# Swapping side chains on a minibinder for Myroides 8-oxo-dGTP diphosphatase

The starting design was an 83-residue helical minibinder set against 8-oxo-dGTP diphosphatase from Myroides. All structures and changes in binding described here were computed, and none was measured.

Target sequence: MLKVCCAIIEHQDKILVAQRSETMLLPLQWEFPGGKLEVGETVEECIVREIKEELVMDIAVVKPLTPVVHHYDTFSLELIPFVCSCKSVHFERKEHKNIVWSDKQRLMDFEWAAADIPIVQEYLKLCN

Starting binder: GEEAEEAEAGAKNLAPPLRELRDLVDALFRFPKLWEDDQEEYRRHMRVSLAALLEMLREMDLTEGERRVARYLIRVLRRKLAQ

The two are predicted to dock like this:
Amino acid sequence: MLKVCCAIIEHQDKILVAQRSETMLLPLQWEFPGGKLEVGETVEECIVREIKEELVMDIAVVKPLTPVVHHYDTFSLELIPFVCSCKSVHFERKEHKNIVWSDKQRLMDFEWAAADIPIVQEYLKLCN
Amino acid sequence: GEEAEEAEAGAKNLAPPLRELRDLVDALFRFPKLWEDDQEEYRRHMRVSLAALLEMLREMDLTEGERRVARYLIRVLRRKLAQ
Repeated sequence: MLKVCCAIIEHQDKILVAQRSETMLLPLQWEFPGGKLEVGETVEECIVREIKEELVMDIAVVKPLTPVVHHYDTFSLELIPFVCSCKSVHFERKEHKNIVWSDKQRLMDFEWAAADIPIVQEYLKLCN
Repeated sequence: GEEAEEAEAGAKNLAPPLRELRDLVDALFRFPKLWEDDQEEYRRHMRVSLAALLEMLREMDLTEGERRVARYLIRVLRRKLAQ
């Protein structure tokens, strides 16, 4: 089972959403940033590390959401989401084409990567 | 772009085997860091997916929208495998 963490970063009721670059395959889809869980780290350590690497951003984990297991024909993965907070909205755009702070009501307007869709849906249900 | 947008519009009515392949290919490209230590396996998943898509185009009676999705996925897989 392959494991990946992702972060739903909140600041003043807005959510950070990242657009995959033109150099990534399936370009321009939107995602919650995150990365691979490494041996020997906790899932919380993973997401803090990944967001620092990708966005140069300091976050704190607020709460987990339900992990999503995706079964594909030739492999499976577990996507582990966290709601996170940050003190500063400052980020560096390193690998993504675009990064925006979105209103919650607008989250379903983005063209999400397929794997992220169940997480967006759970998050919106919790916000109601 | 326009190709990705048209493929996404067709995605809602995909025959289940094509939808499953689309989701697999999406996952391969969404999480490339999973494969950093096993590039041979990564390329194997891509080749298996490519072969399955080509077989679908030959053997299945796909709609025009489904054919656009399959061709898009084939193009993306070929581009990545050529690297």

Helix 2 of the binder lay across the target, touching target L25 and L26 on one side and target Y72, D73 and F75 on the other, while binder R30 reached target E31 and D116. The following loop placed binder F31, L34 and W35 on a hydrophobic patch that included target L2, V4, F75 and L77. Helix 3 met the target at T74 and F75, and helix 4 at L25 and L26.

Each round made one swap in the template, meaning the best design so far, and was judged against it.

## Round 1: R30I

Replacing R30 in helix 2 with isoleucine was predicted to destabilize the complex. The arginine had formed salt bridges with target E31 and D116 and a hydrogen bond to the backbone of target F32, despite the like charge of target R20 nearby. Isoleucine can make none of these bonds, a likely reason for the loss, though the variant could not be placed reliably. The template stayed.

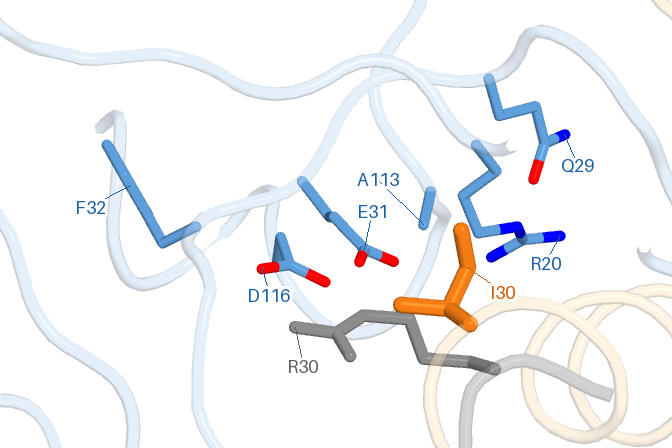
R30I laid onto the earlier pose near target R20, E31 and D116, with the old side chain gray, the new one orange and target residues blue. Each close-up shows one of several predicted models, with close polar atoms joined by dashes; the text goes by what most predictions agree on, which may be fewer bonds.

## Round 2: D23W

D23W, also in helix 2, left predicted stability about the same. The aspartate had only grazed target Y72 and A114, whereas tryptophan spread over target V68, H70, Y72, L77, A114 and A115 and hydrogen-bonded to H70. Meanwhile, binder L24, A27 and L28 lost contact with target D73, Y72 and F75, respectively. The gains and losses may have cancelled, and the swap was not kept.

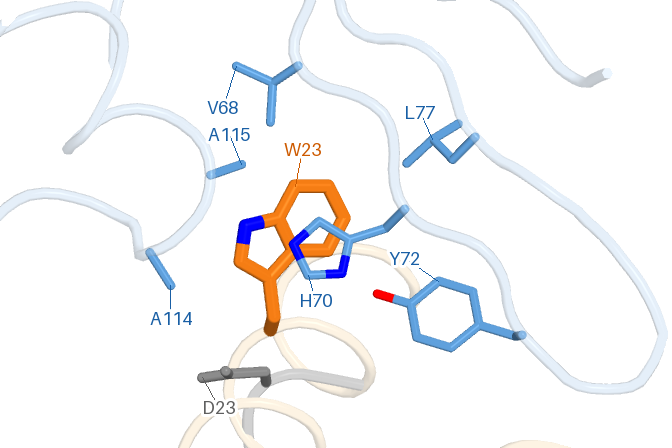
D23W with target V68, H70, Y72, L77, A114 and A115.

## Round 3: L28F

The L28F swap was predicted to destabilize the complex severely. From helix 2, the leucine had rested against target F75. A larger, rigid ring may not fit there, but with no dependable pose for the variant, crowding remained a guess. Leucine stayed.

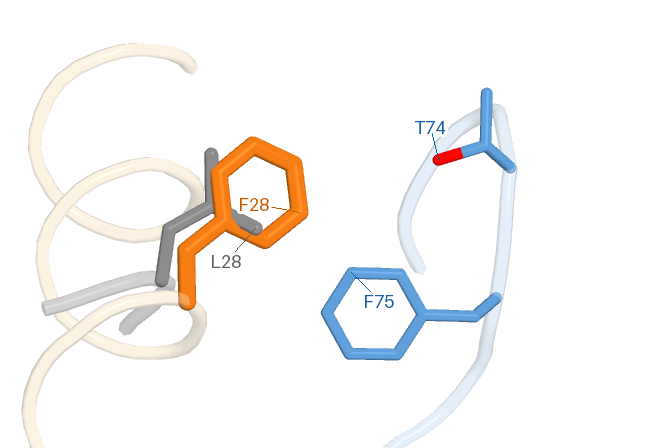
L28F beside target T74 and F75.

## Round 4: L24T

Threonine in place of L24 was predicted to stabilize the complex. This helix 2 leucine had lain against target Y72, D73 and F75. Threonine kept the Y72 contact and added a hydrogen bond to the backbone of D73, suggesting that a small polar group suited the edge of this target loop.

Elsewhere, binder V48 gained contact with target T74, binder F31 lost target L79 and A115, and binder K33 gave up its salt bridge to target E50. The L24T variant became the template.

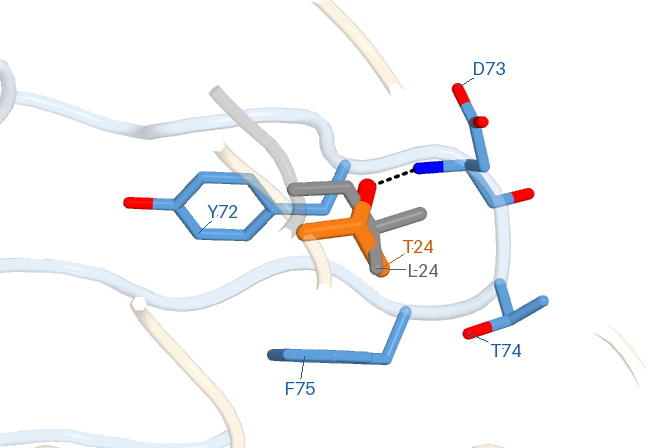
L24T against target Y72, D73, T74 and F75.

## Round 5: D23W alongside T24

Made on the new template, D23W was predicted to destabilize the complex. Here the aspartate touched target Y72, and tryptophan traded that for target A114 alone, without the broad contact seen in round 2. Binder D26 also lost a salt bridge to target R20, and binder Y72 left target L25. The effect of this swap evidently depended on its neighbor at position 24. It was dropped.

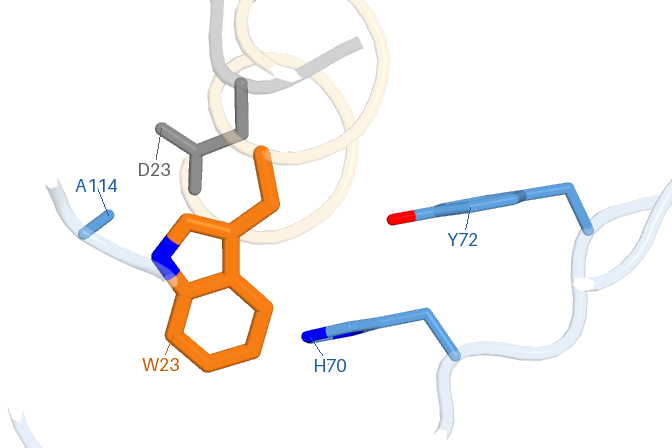
D23W with target H70, Y72 and A114.

## Round 6: L34Y

A less stable complex was predicted for L34Y, in the loop after helix 2. Leucine had nestled against target L2, V4 and K36, while tyrosine retained only K36. Its flat ring and polar tip probably matched the aliphatic surface of these target strands less well, and the template kept L34.

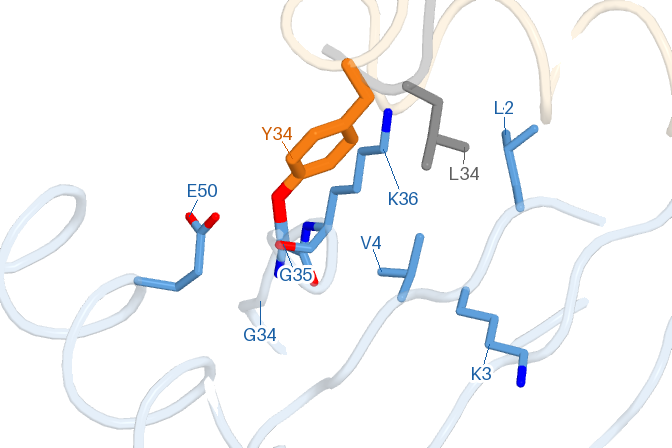
L34Y among target residues including L2, V4, K36 and E50.

## Round 7: A52R

A52R, in helix 3, was predicted to stabilize the complex strongly. Alanine had made no lasting contact with the target. The much longer arginine reached target D73, lying against it and forming a salt bridge, which plausibly explained the gain. Binder E20 also came against target D73, and binder E36 paired with target K36, though close to the like charge of target E38. R52 joined T24 in the template.

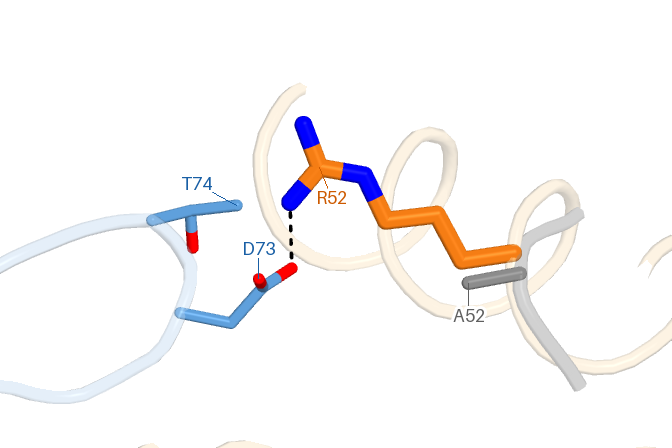
A52R with target D73 and T74.

## Round 8: V76K

Changing V76 in helix 4 to lysine was predicted to stabilize the complex. Both side chains touched target L25, and no new salt bridge appeared, so the contacts did not explain the improvement. Lysine's hydrocarbon stem can cover a leucine while its charged tip stays in water, which may have suited the site. K76 was carried forward with T24 and R52.

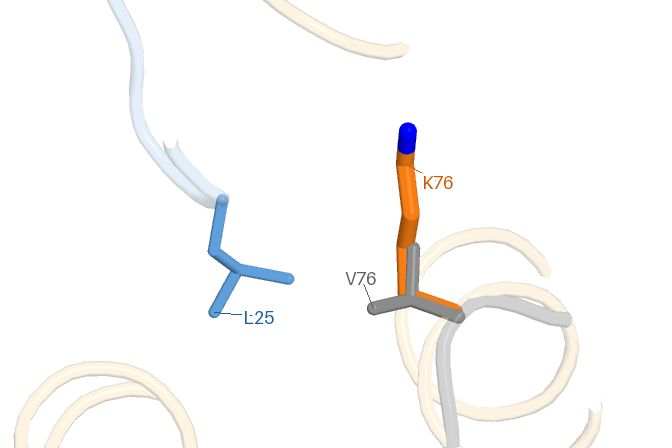
V76K next to target L25.

## Round 9: W35F

Shrinking the loop residue W35 to phenylalanine was predicted to destabilize the complex. Either ring contacted target L2 and F75, but the smaller one presumably covered less of them. Among other adjustments, binder L34 gained target L77, while binder R30 and L73 lost target M24 and L25, respectively. Tryptophan was retained.

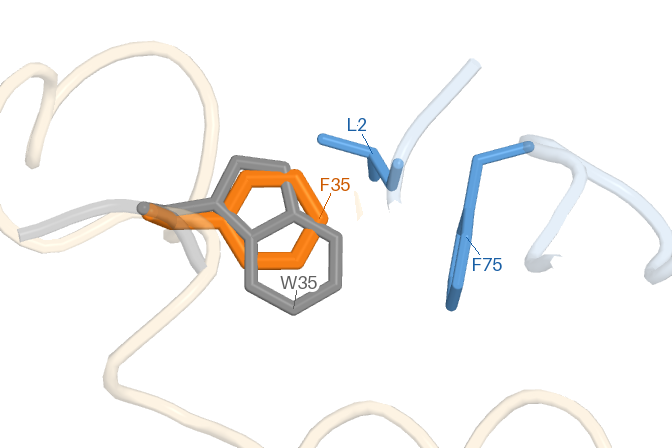
W35F with target L2 and F75.

## Round 10: D26V

For D26V in helix 2, the prediction was a destabilized complex. Aspartate had formed a salt bridge with target R20 and leaned on target L26, whereas valine touched only target L25. A little hydrophobic contact seemed a poor exchange for the charge pair, and the template was unchanged.

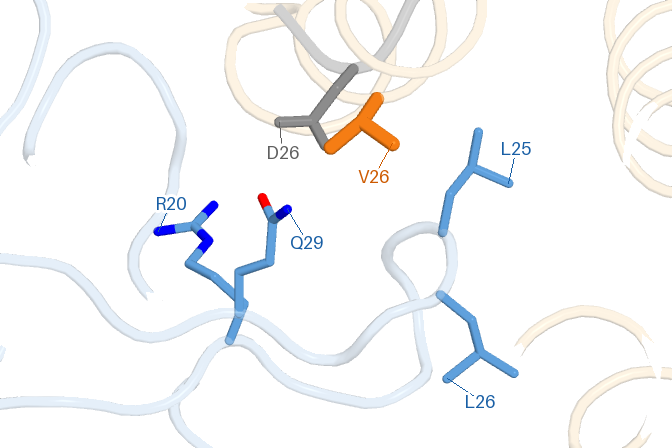
D26V near target R20, L25, L26 and Q29.

## Round 11: T24F

T24F was predicted to destabilize the complex sharply. In this template, threonine contacted target Y72, D73 and F75, and phenylalanine did too. What disappeared was the hydrogen bond to the D73 backbone, along with the contacts of binder L21 with target D73 and binder D23 with target Y72.

Threonine had now outperformed both leucine and phenylalanine, pointing to its hydroxyl, its small size or both. It stayed.

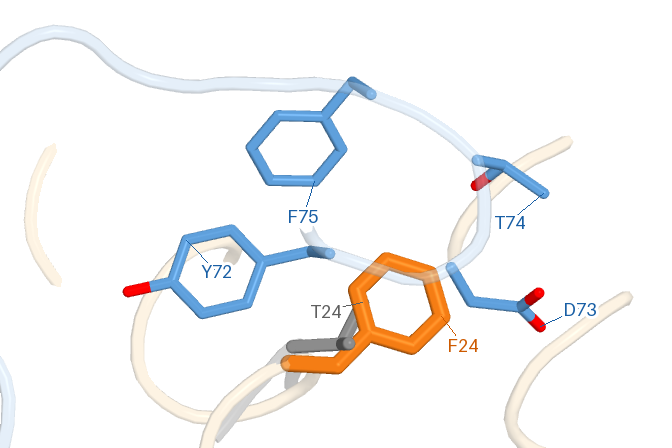
T24F against target Y72, D73, T74 and F75.

## Round 12: V25R

A large destabilization was predicted when arginine replaced V25 in helix 2. Valine had sat against target L25, but arginine merely brushed target L26, and the binder shifted. The salt bridge from binder D26 to target R20 went, as did binder R30's contact with target M24 and binder K33's backbone hydrogen bond to target K36. A long, charged side chain apparently could not settle into this hydrophobic spot. The swap was discarded.

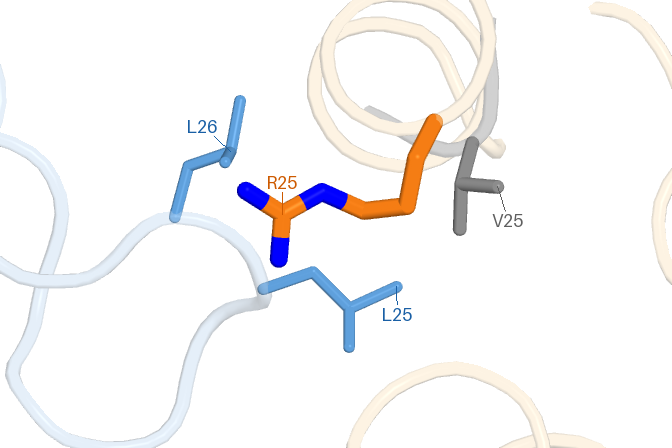
V25R beside target L25 and L26.

## Round 13: L34W

Tryptophan at loop position 34 was predicted to destabilize the complex greatly. It kept leucine's contacts with target L2, V4 and K36, added target L77, and hydrogen-bonded to K36 through its backbone. However, binder F31 lost target V4, and binder R30 moved its packing from target M24 and E31 to the positively charged target R20.

The extra bulk may have unsettled these neighbors. As with tyrosine, an aromatic ring fared worse than leucine, which remained.

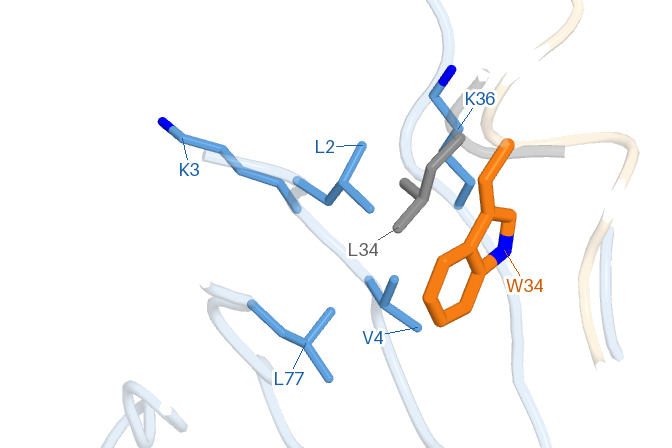
L34W with target L2, K3, V4, K36 and L77.

## Round 14: Y72N

Swapping the binder's Y72, in helix 4, for asparagine was predicted to destabilize the complex. Tyrosine had pressed on target L25 and hydrogen-bonded to its backbone, while asparagine, probably too short, made no consistent contact. Helix 2 rearranged its contacts too: binder F29 and R30 gained hydrogen bonds, but binder R22 and V25 lost packing and binder D26 lost its salt bridge to target R20. The template kept tyrosine.

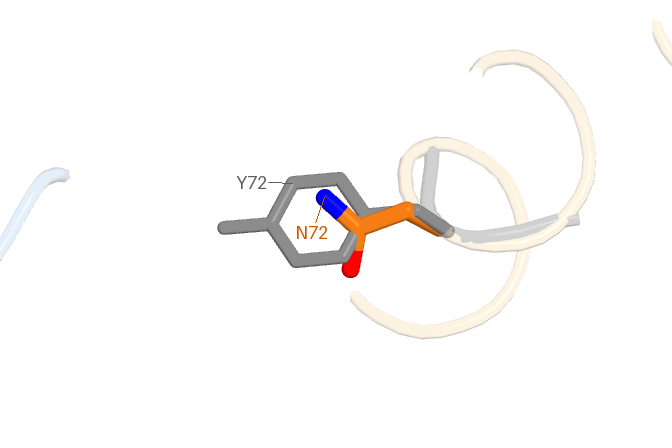
Y72N with the old binder laid onto the new pose and no target residue close enough to draw.

## Round 15: G10N

G10N, in helix 1, made no appreciable difference to predicted stability. Glycine had scarcely reached target L26 and Q29, whereas asparagine lay against Q29 and hydrogen-bonded to it. Such a bond at the rim may only replace bonds to water, yielding little overall. The swap was not adopted.

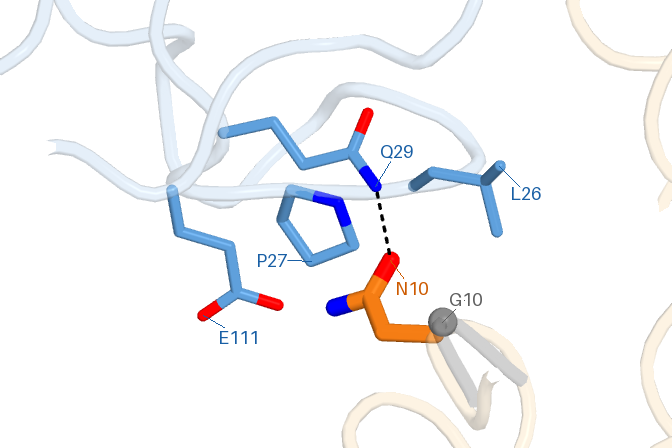
G10N near target L26, P27, Q29 and E111.

## Round 16: E6K

With E6K, the complex was predicted to be about as stable as before. The helix 1 glutamate had no persistent partner on the target, and lysine found target P27 but no salt bridge. That peripheral touch seemed to count for little, so the template stood.

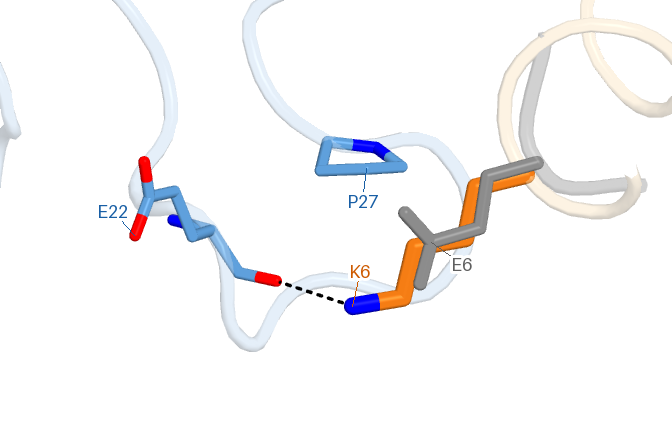
E6K with target E22 and P27.

## Round 17: A27F

Enlarging A27 in helix 2 to phenylalanine was predicted to destabilize the complex badly. Alanine's methyl group had been tucked against target Y72 and F75, probably with no room for a ring. The variant gave no trustworthy pose in which to check that reading. Alanine was kept.

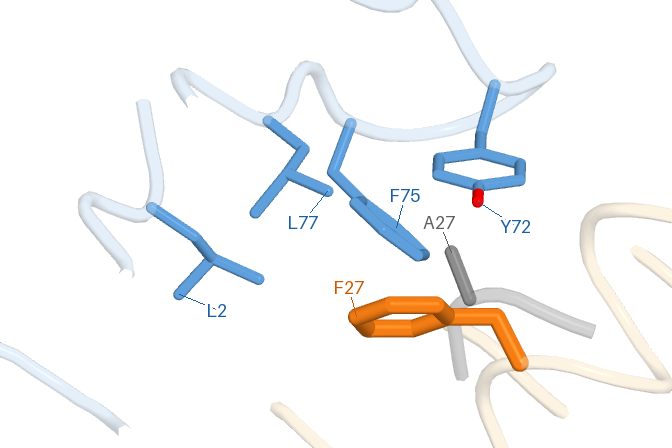
A27F among target L2, Y72, F75 and L77.

## Round 18: K33D

Reversing a loop charge with K33D was predicted to leave stability essentially unchanged. Lysine and aspartate each hydrogen-bonded to target K36 through the binder's backbone, which may be why the side chain mattered little. Binder R30 lost target M24, and binder Y72 moved its hydrogen bond from the backbone of target L25 to that of L26. The template retained K33.

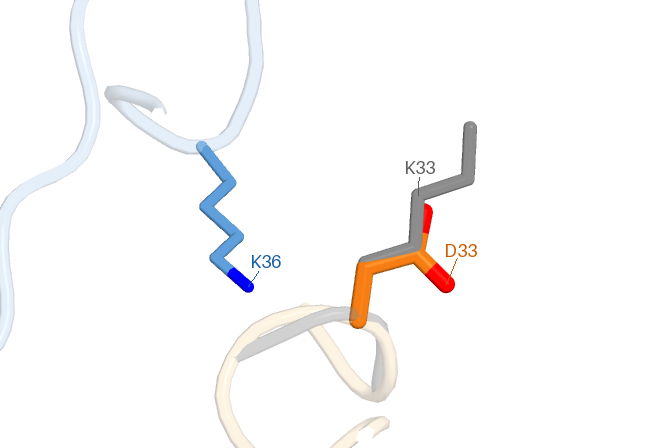
K33D beside target K36.

## Round 19: D23V

D23V was predicted to destabilize the complex by a wide margin. Valine touched target Y72 as aspartate had, although binder L21 lost target D73 and binder R30 lost target M24. These modest changes did not account for so large an effect. Valine's poor fit to helical backbones might have contributed, and aspartate stayed in helix 2.

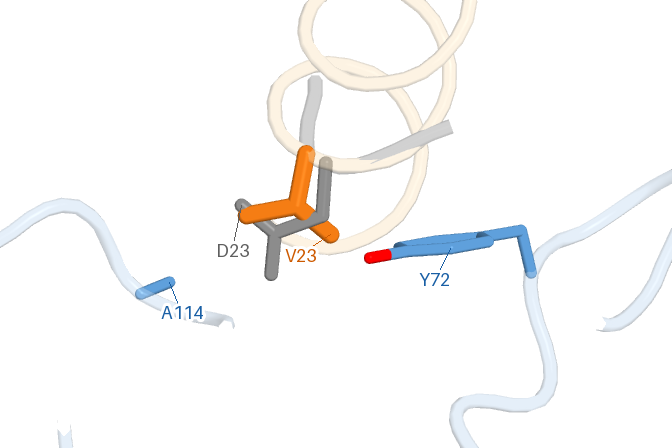
D23V with target Y72 and A114.

## The design with L24T, A52R and V76K

The best design overall carried L24T, A52R and V76K. It was predicted to form a far more stable complex than the starting design, and its interface was modelled with confidence.

Final binder: GEEAEEAEAGAKNLAPPLRELRDTVDALFRFPKLWEDDQEEYRRHMRVSLARLLEMLREMDLTEGERRVARYLIRKLRRKLAQ

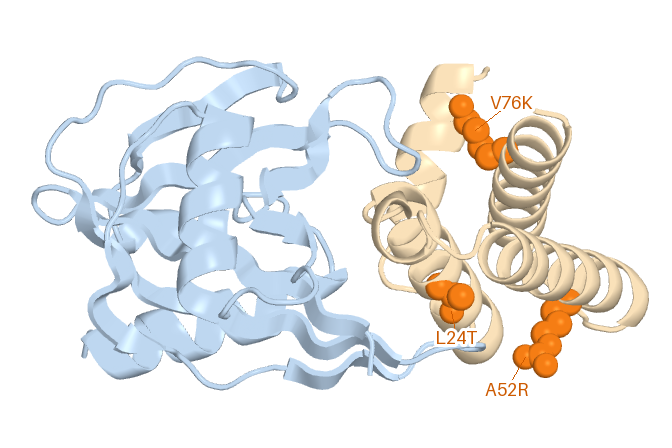
The whole final complex, with the target pale blue, the binder pale orange and the side chains that differ from the start as orange spheres.

## What this target wants from a binder

Along the target loop from Y72 to F75, the predictions favored a close fit with well-placed polar groups. That meant threonine at binder position 24 for the backbone of target D73, arginine at 52 for its charge, and alanine at 27 and leucine at 28 against the loop's aromatic rings. Nearby, binder position 23 was best left as aspartate.

At the target's charged center, they favored complementary charges, with binder D26 facing target R20 and binder R30 facing target E31 and D116. The hydrophobic patch around target L2 and V4 suited leucine at binder position 34 and tryptophan at 35, alongside the untested F31. Around target L25, the preferred binder residues were valine at 25, tyrosine at 72 and lysine at 76.

The predictions argued against aromatic bulk at binder positions 24, 27, 28 and 34, arginine at 25, hydrophobic replacements for the charges at 26 and 30, and smaller side chains at 35 and 72. The swaps at 6, 10 and 33 changed little. Added contact alone was a poor guide to predicted stability, especially when neighboring residues lost their own contacts in exchange.